# Side-chain replacements in a nanobody against an ABM domain

The target is an ABM domain-containing protein from an Oscillospiraceae bacterium.

Target sequence: MYNIYVVFKCFEGKREAFIERVKKEGIVDAVRSEDGCYMYDYYFSEKDPNELLLIEKWETKRHQEIHIAQPHMAKLREFKNDYIESTALGEFEIK

Starting nanobody, numbered sequentially: QVQLVESGGGLVQAGGSLRLSCAASGSIFSSYDMGWYRQAPGKQRDFLAVITTDSLAGYADSVKGRFTISRDNAKNTAYLQMNSLKVEDTAVYYCAAEKYGYGEYAYWGQGTQVTVSS

Every structure and binding outcome here comes from computation, and nothing has been measured.

## Candidate 1: Thr53 to Ser, Asp54 to Ser

In CDR2 of the starting nanobody, our first reference, Thr53 hydrogen-bonds to target Glu65. Asp54 forms a salt bridge with target Arg62 but also sits near Glu65. What do serines do here?

Result: The modelled interface improves, making this the reference. Ser53 only grazes Glu65, while Ser54 hydrogen-bonds to both Arg62 and Glu65, probably relieving repulsion between the acids.

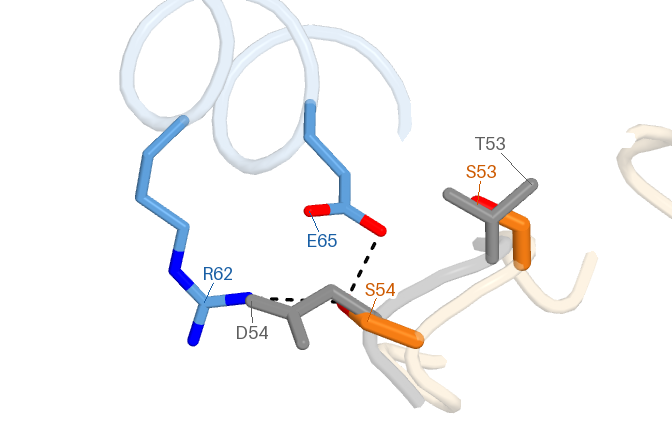
Thr53 to Ser and Asp54 to Ser beside target Arg62 and Glu65, with old side chains gray, new ones orange and target residues blue. These views use one predicted model apiece and draw its polar contacts as dashes; the discussion ignores those that don't recur across predictions.

## Candidate 2: Ser54 to Asp, Gly58 to Ala

Ser54 links target Arg62 and Glu65, and Gly58 brushes target Ala69. How do an acid and an added methyl fare?

Result: The pair is predicted to weaken binding. Ala58 packs against Ala69, and Asp54 regains its salt bridge but again faces Glu65, a likely cost.

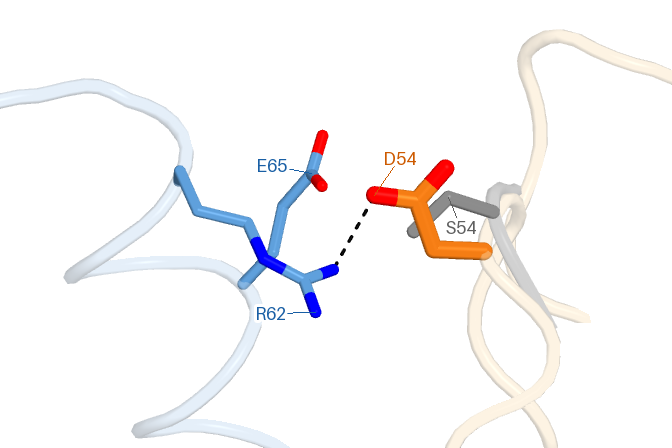
Ser54 to Asp beside target Arg62 and Glu65.

## Candidate 3: Ser53 to Arg, Tyr59 to Val

Ser53 grazes target Glu65, and Tyr59 skims target Ala74. What if one grows and the other shrinks?

Result: This is expected to enhance affinity and becomes the reference. Arg53 rests against Glu65, Val59 remains peripheral, and framework Ser62 gains hydrogen bonds to target Glu78. Either replacement could be responsible.

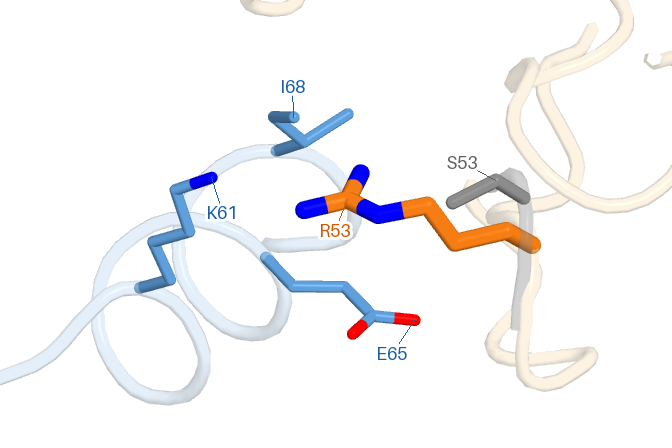
Ser53 to Arg near target Lys61, Glu65 and Ile68.

## Candidate 4: Ser30 to Gly, Asp33 to Asn, Ala106 to Asn

Ser30 and Ala106 make no lasting contact, while Asp33 in CDR1 brushes target Ile68. Do these outlying positions matter?

Result: Predicted binding is essentially unchanged, and the reference stays. Asn33 settles against Ile68, but the binder's Val50 loses that contact, so the shifts may cancel.

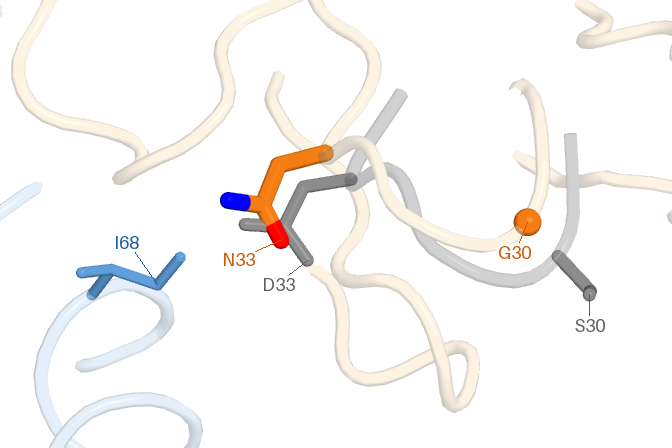
Asp33 to Asn and Ser30 to Gly, with target Ile68.

## Candidate 5: Asp33 to Asn, Arg53 to Thr, Ala57 to Thr

Asp33 and Ala57 lightly touch target Ile68 and Ala69 respectively, and Arg53 lies against target Glu65. Do neutral polar residues suit them?

Result: The replacements are predicted to be tolerated, without displacing the reference. Each new side chain only skims the target, suggesting that Arg53 is dispensable.

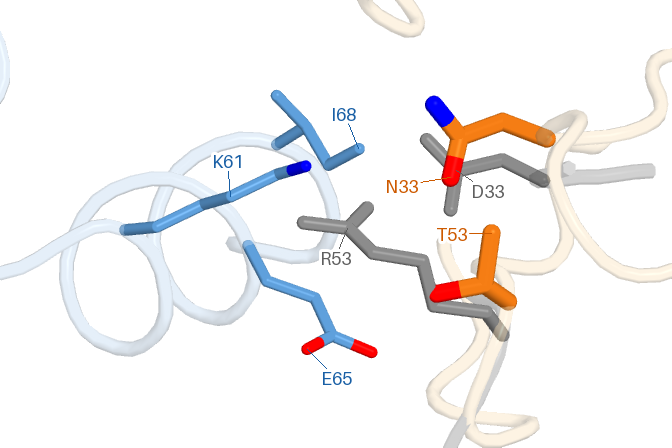
Arg53 to Thr and Asp33 to Asn near target Lys61, Glu65 and Ile68.

## Candidate 6: Val50 to Asp, Glu104 to Asn

Val50 in CDR2 leans on target Ile68, and Glu104 in CDR3 on target Thr87. Can an acid move from one site to the other?

Result: The change is predicted to be severely damaging, and no reliable complex emerges. Placing a charge against hydrophobic Ile68 is a plausible cause, though Asn104 may contribute.

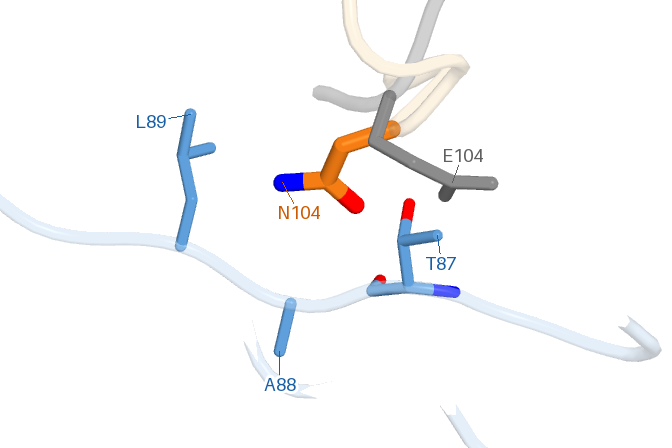
Glu104 to Asn near target Thr87, Ala88 and Leu89.

## Candidate 7: Arg53 to Thr, Gly58 to Ala, Tyr100 to Phe

Arg53 contacts target Glu65, and Gly58 grazes target Ala69. CDR3's Tyr100 lies against target Ile4, Leu89 and Glu91, hydrogen-bonding to Glu91. How does this trio fare?

Result: The modelled interface deteriorates sharply. Phe100 keeps the packing but lacks the hydroxyl that bonds to Glu91. Ala58 presses on Ala69, and Ser62 loses target Glu78. Thr53, now bonded to Glu65, was tolerated earlier, so suspicion falls on the other replacements.

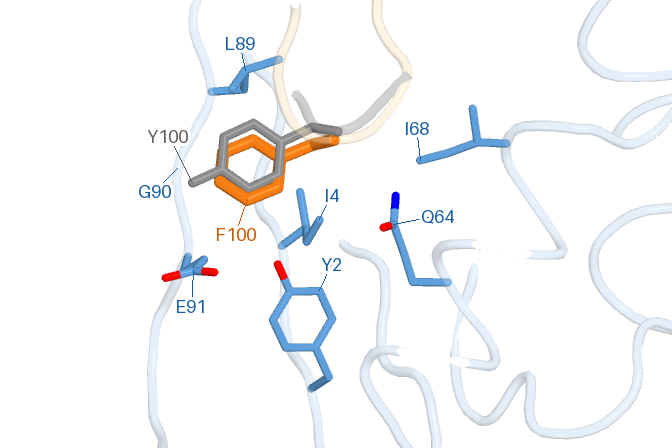
Tyr100 to Phe among target Ile4, Gln64, Leu89 and Glu91.

## Candidate 8: Val50 to Ser, Glu98 to Gln

Val50 meets target Ile68, while CDR3's Glu98 forms a salt bridge with target Arg77. Can uncharged polar groups substitute?

Result: They are expected to reduce affinity greatly, leaving the binding position uncertain. Losing either the hydrophobic contact or the charge pair could explain it.

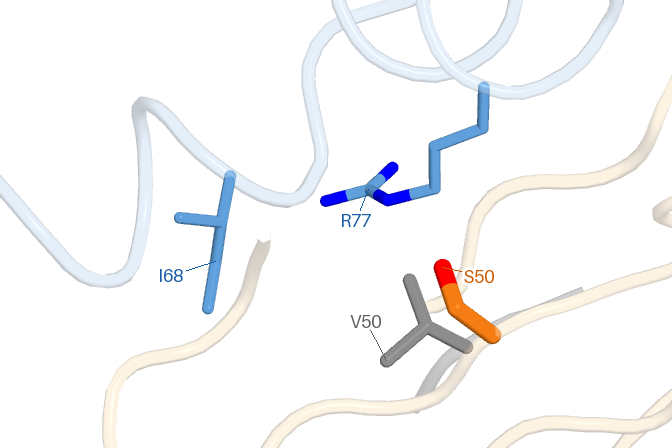
Val50 to Ser beside target Ile68 and Arg77.

## Candidate 9: Ser54 to Gln, Glu98 to Tyr, Tyr100 to Lys

Ser54 bonds to target Arg62 and Glu65, Glu98 to Arg77, and Tyr100 to Glu91. What happens when all three change?

Result: The set is predicted to impair binding severely. With no dependable model of the complex, the cause cannot be narrowed down.

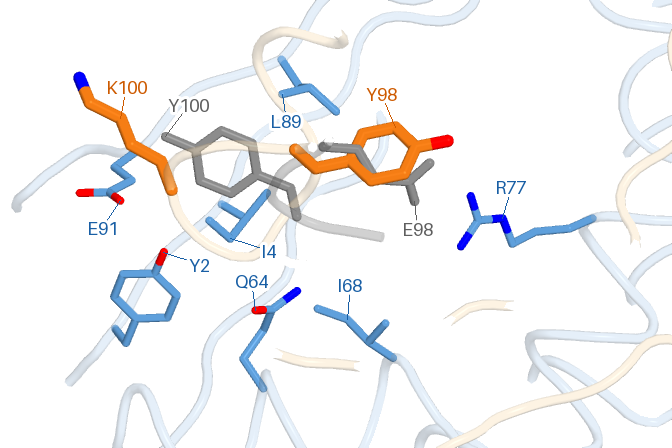
Tyr100 to Lys and Glu98 to Tyr, overlaid on the earlier design's pose near target Arg77, Leu89 and Glu91.

## Candidate 10: Leu56 to Val, Gly58 to Met

Leu56 rests on target Ile66, and Gly58 just reaches target Ala69. What does redistributing hydrophobic bulk do?

Result: Predicted affinity drops steeply. Both new residues contact Ala69 and Met58 reaches target Ala74, yet Val50 leaves target Ile68 and Ser62 leaves Glu78. Bulk at 58 may push the surfaces apart.

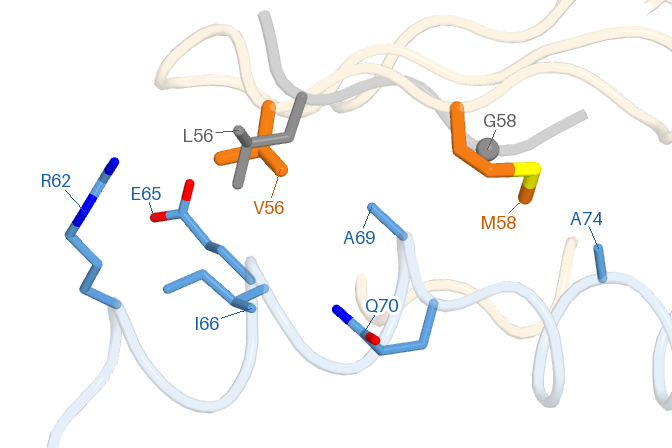
Leu56 to Val and Gly58 to Met near target Ile66, Ala69 and Ala74.

## Candidate 11: Tyr100 to Trp, Tyr102 to Gln

Tyr100 lies on the target's strands. Tyr102 nestles among target Val6, Phe8, Met73 and Leu89 and hydrogen-bonds to Glu56. Are these tyrosines replaceable?

Result: This candidate is predicted to weaken binding. The pose shifts, with Trp100 against target Lys61 and Gln102 scarcely reaching Leu89 and Glu91. The tyrosines probably help seat CDR3.

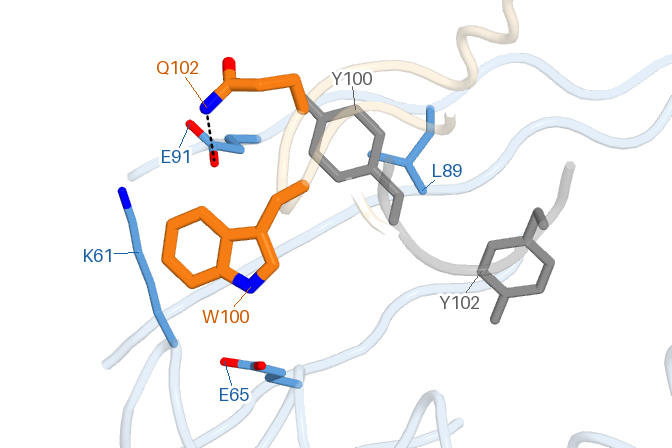
Tyr102 to Gln and Tyr100 to Trp near target Lys61, Leu89 and Glu91, with the old binder overlaid on the new pose.

## Candidate 12: Thr52 to Tyr, Glu98 to Asp, Tyr105 to Trp

Thr52 bonds to target Glu65 and touches Ile68, Glu98 pairs with target Arg77, and Tyr105 lies on target Leu89, bonding to its backbone. Do larger rings and a shorter acid fit?

Result: The combination is predicted to be highly damaging, with no trustworthy pose. The rings may crowd the interface, or Asp98 may fall short of Arg77.

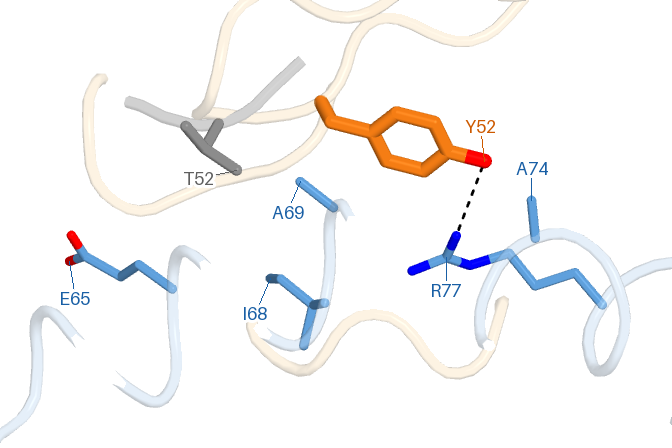
Thr52 to Tyr near target Glu65 and Ile68.

## Candidate 13: Asp33 to Asn, Arg53 to Thr, Tyr105 to Gly

Asp33 brushes target Ile68, Arg53 meets Glu65, and Tyr105 engages Leu89. What follows when the first two turn neutral and the ring goes?

Result: These replacements are predicted to strengthen binding, giving a new reference. Asn33 packs against Ile68, Thr53 skims Glu65, and Gly105 makes no stable contact. Tyr102 trades target Phe8 and Met73 for Ile68 and hydrogen bonds to Gln64 and His67. Candidate 5 shared Asn33 and Thr53 without a gain, hinting that Gly105 helps CDR3 settle, although that candidate also carried Thr57.

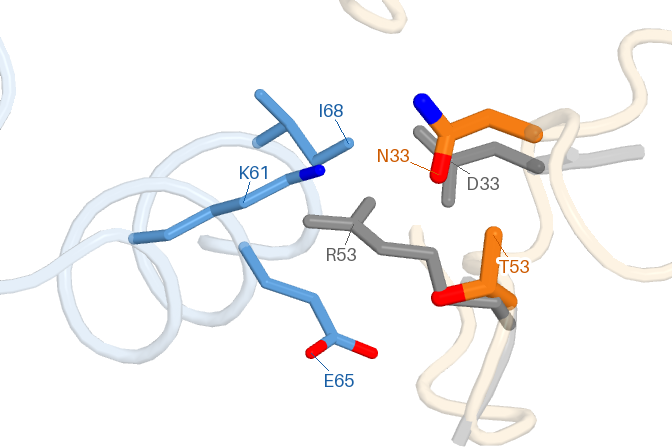
Arg53 to Thr and Asp33 to Asn near target Lys61, Glu65 and Ile68.

## Candidate 14: Asn33 to Asp, Gly101 to Ala

Asn33 touches target Ile68, and Gly101's backbone bonds to target Arg77. How do a charge and a methyl affect them?

Result: Modelled binding weakens substantially. Asp33 loosens from Ile68, while Ala101 keeps its bond and presses on Ile68. Tyr100 loses its backbone bond to target Gln64, suggesting that the methyl displaces the loop.

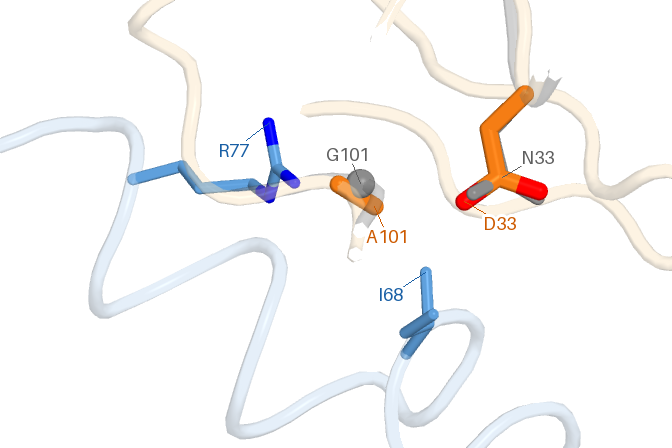
Gly101 to Ala and Asn33 to Asp beside target Ile68 and Arg77.

## Candidate 15: Asn33 to Trp, Tyr102 to Gln

Asn33 sits against target Ile68, and Tyr102 bonds to target Glu56, Gln64 and His67. Can aromatic bulk move from CDR3 to CDR1?

Result: A large loss of affinity is expected. Trp33 covers target Glu65 and Ile68. Gln102 retains Glu56 but loses Val6, Gln64, His67 and Ile68, so it probably fills the pocket poorly.

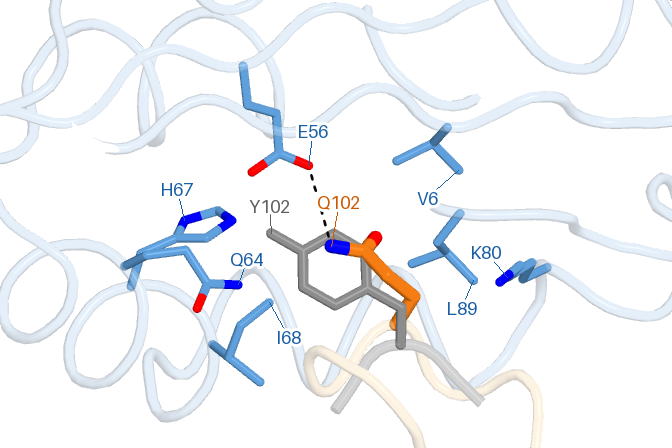
Tyr102 to Gln among target Val6, Glu56, Gln64, His67 and Ile68.

## Candidate 16: Val50 to Pro, Gly101 to Ser

Val50 now only skims target Ile68 and Arg77, while Gly101's backbone holds Arg77. How do proline and serine behave here?

Result: The modelled interface deteriorates markedly. Pro50 stays in light contact, but Ser101 loses the backbone bond and framework Tyr37 also releases Arg77. Both replacements restrict the backbone, which may disturb the fit.

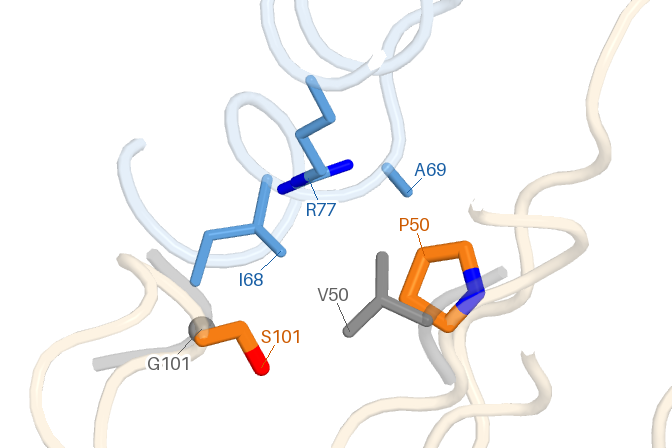
Gly101 to Ser and Val50 to Pro near target Ile68, Ala69 and Arg77.

## Candidate 17: Ser54 to Glu, Val59 to Tyr, Ala106 to Pro

Ser54 bonds to target Arg62 and Glu65, Val59 grazes target Ala74, and Ala106 has no regular partner. What do a longer acid and two rings bring?

Result: They are predicted to impair binding. Like aspartate, Glu54 pairs with Arg62 but probably repels Glu65. Tyr59 and Pro106 add no contacts, and Ser62 loses target Glu78.

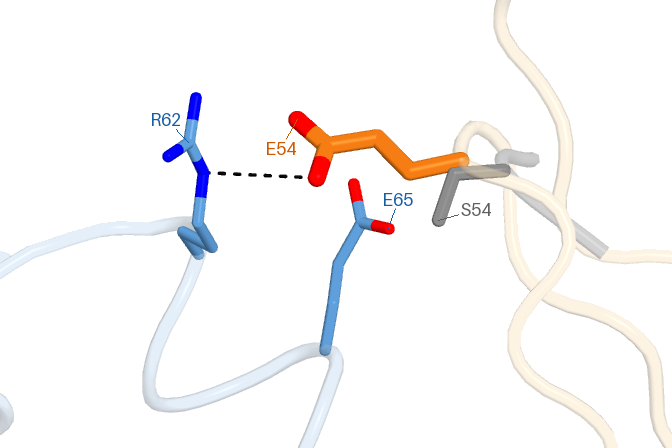
Ser54 to Glu beside target Arg62 and Glu65.

## Candidate 18: Thr53 to Arg, Tyr100 to Gly

Thr53 brushes target Glu65, while Tyr100 spans target Leu89, Gly90 and Glu91. What comes of adding a charge and removing a ring?

Result: This is expected to reduce affinity. Arg53 forms a salt bridge with Glu65 but approaches positive target Lys61. Gly100 hardly reaches the target, the likelier cost. The contacts do not explain why the drop is milder than in the Phe100 candidate.

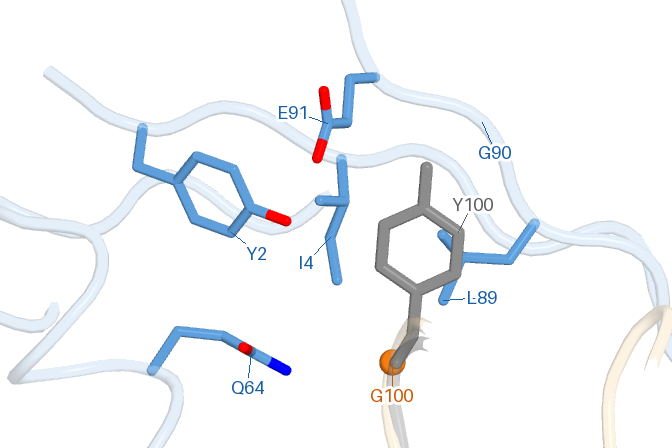
Tyr100 to Gly near target Gln64, Leu89, Gly90 and Glu91.

## Candidate 19: Leu56 to Ile, Tyr102 to Trp

Leu56 touches target Ile66, and Tyr102 bonds to target Glu56, Gln64 and His67. Does the site accept an isomer and a larger ring?

Result: The pair is predicted to be strongly damaging. Ile56 adds target Ala69. Trp102 keeps Glu56 and reaches target Phe8, Leu54, Met73 and Leu76, but loses Gln64 and His67. Tyr37 and Glu98 both release target Arg77, suggesting that the larger ring shifts the binder.

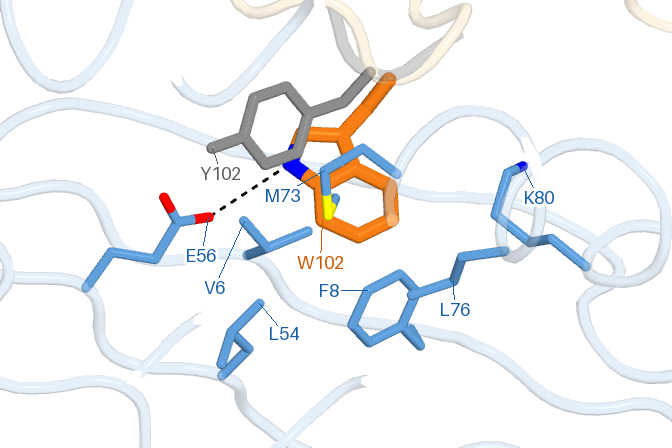
Tyr102 to Trp among target Val6, Phe8, Glu56, Met73 and Leu76.

## What this target wants from a binder

Candidate 13 is the best design, with a confidently modelled interface and much stronger predicted binding than the start. It carries Asn33, Ser54, Val59 and Gly105, with position 53 back at threonine.

Final sequence: QVQLVESGGGLVQAGGSLRLSCAASGSIFSSYNMGWYRQAPGKQRDFLAVITTSSLAGVADSVKGRFTISRDNAKNTAYLQMNSLKVEDTAVYYCAAEKYGYGEGAYWGQGTQVTVSS

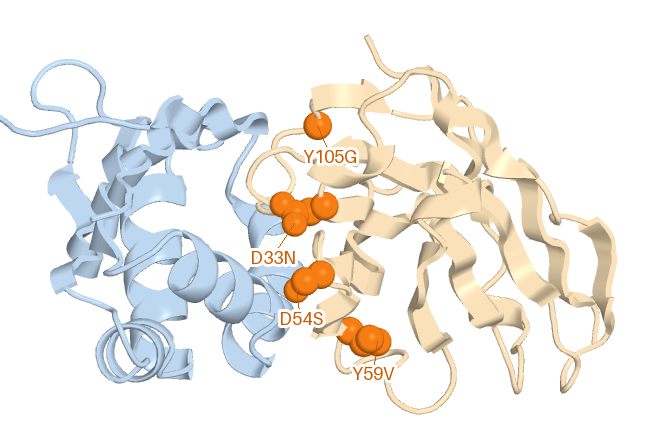
The final complex, with the target pale blue, the binder pale orange and side chains that differ from the start as orange spheres.

Most replacements were tested together, so individual preferences are inferences. In CDR3, the predictions favor tyrosines at 100 and 102, combining packing with hydrogen bonds: Tyr100 to target Glu91, and Tyr102 to target Glu56, Gln64 and His67. Target Arg77 is best served by Glu98, the backbone of Gly101 and framework Tyr37. Further framework contacts come from Phe47 on target Ala74 and Arg77, Gln44 on Asp82, and Ser62 on Glu78.

In CDR2, the models favor small hydroxyl residues, Thr52 and Ser54, around target Glu65, and hydrophobic Val50 and Leu56 near target Ile68 and Ile66. Position 53 is more permissive, and 105 needs no side chain.

The predictions argue against acids at 54, polar residues or proline at 50, side chains at 58 or 101, and replacing Glu98, Tyr100 or Tyr102.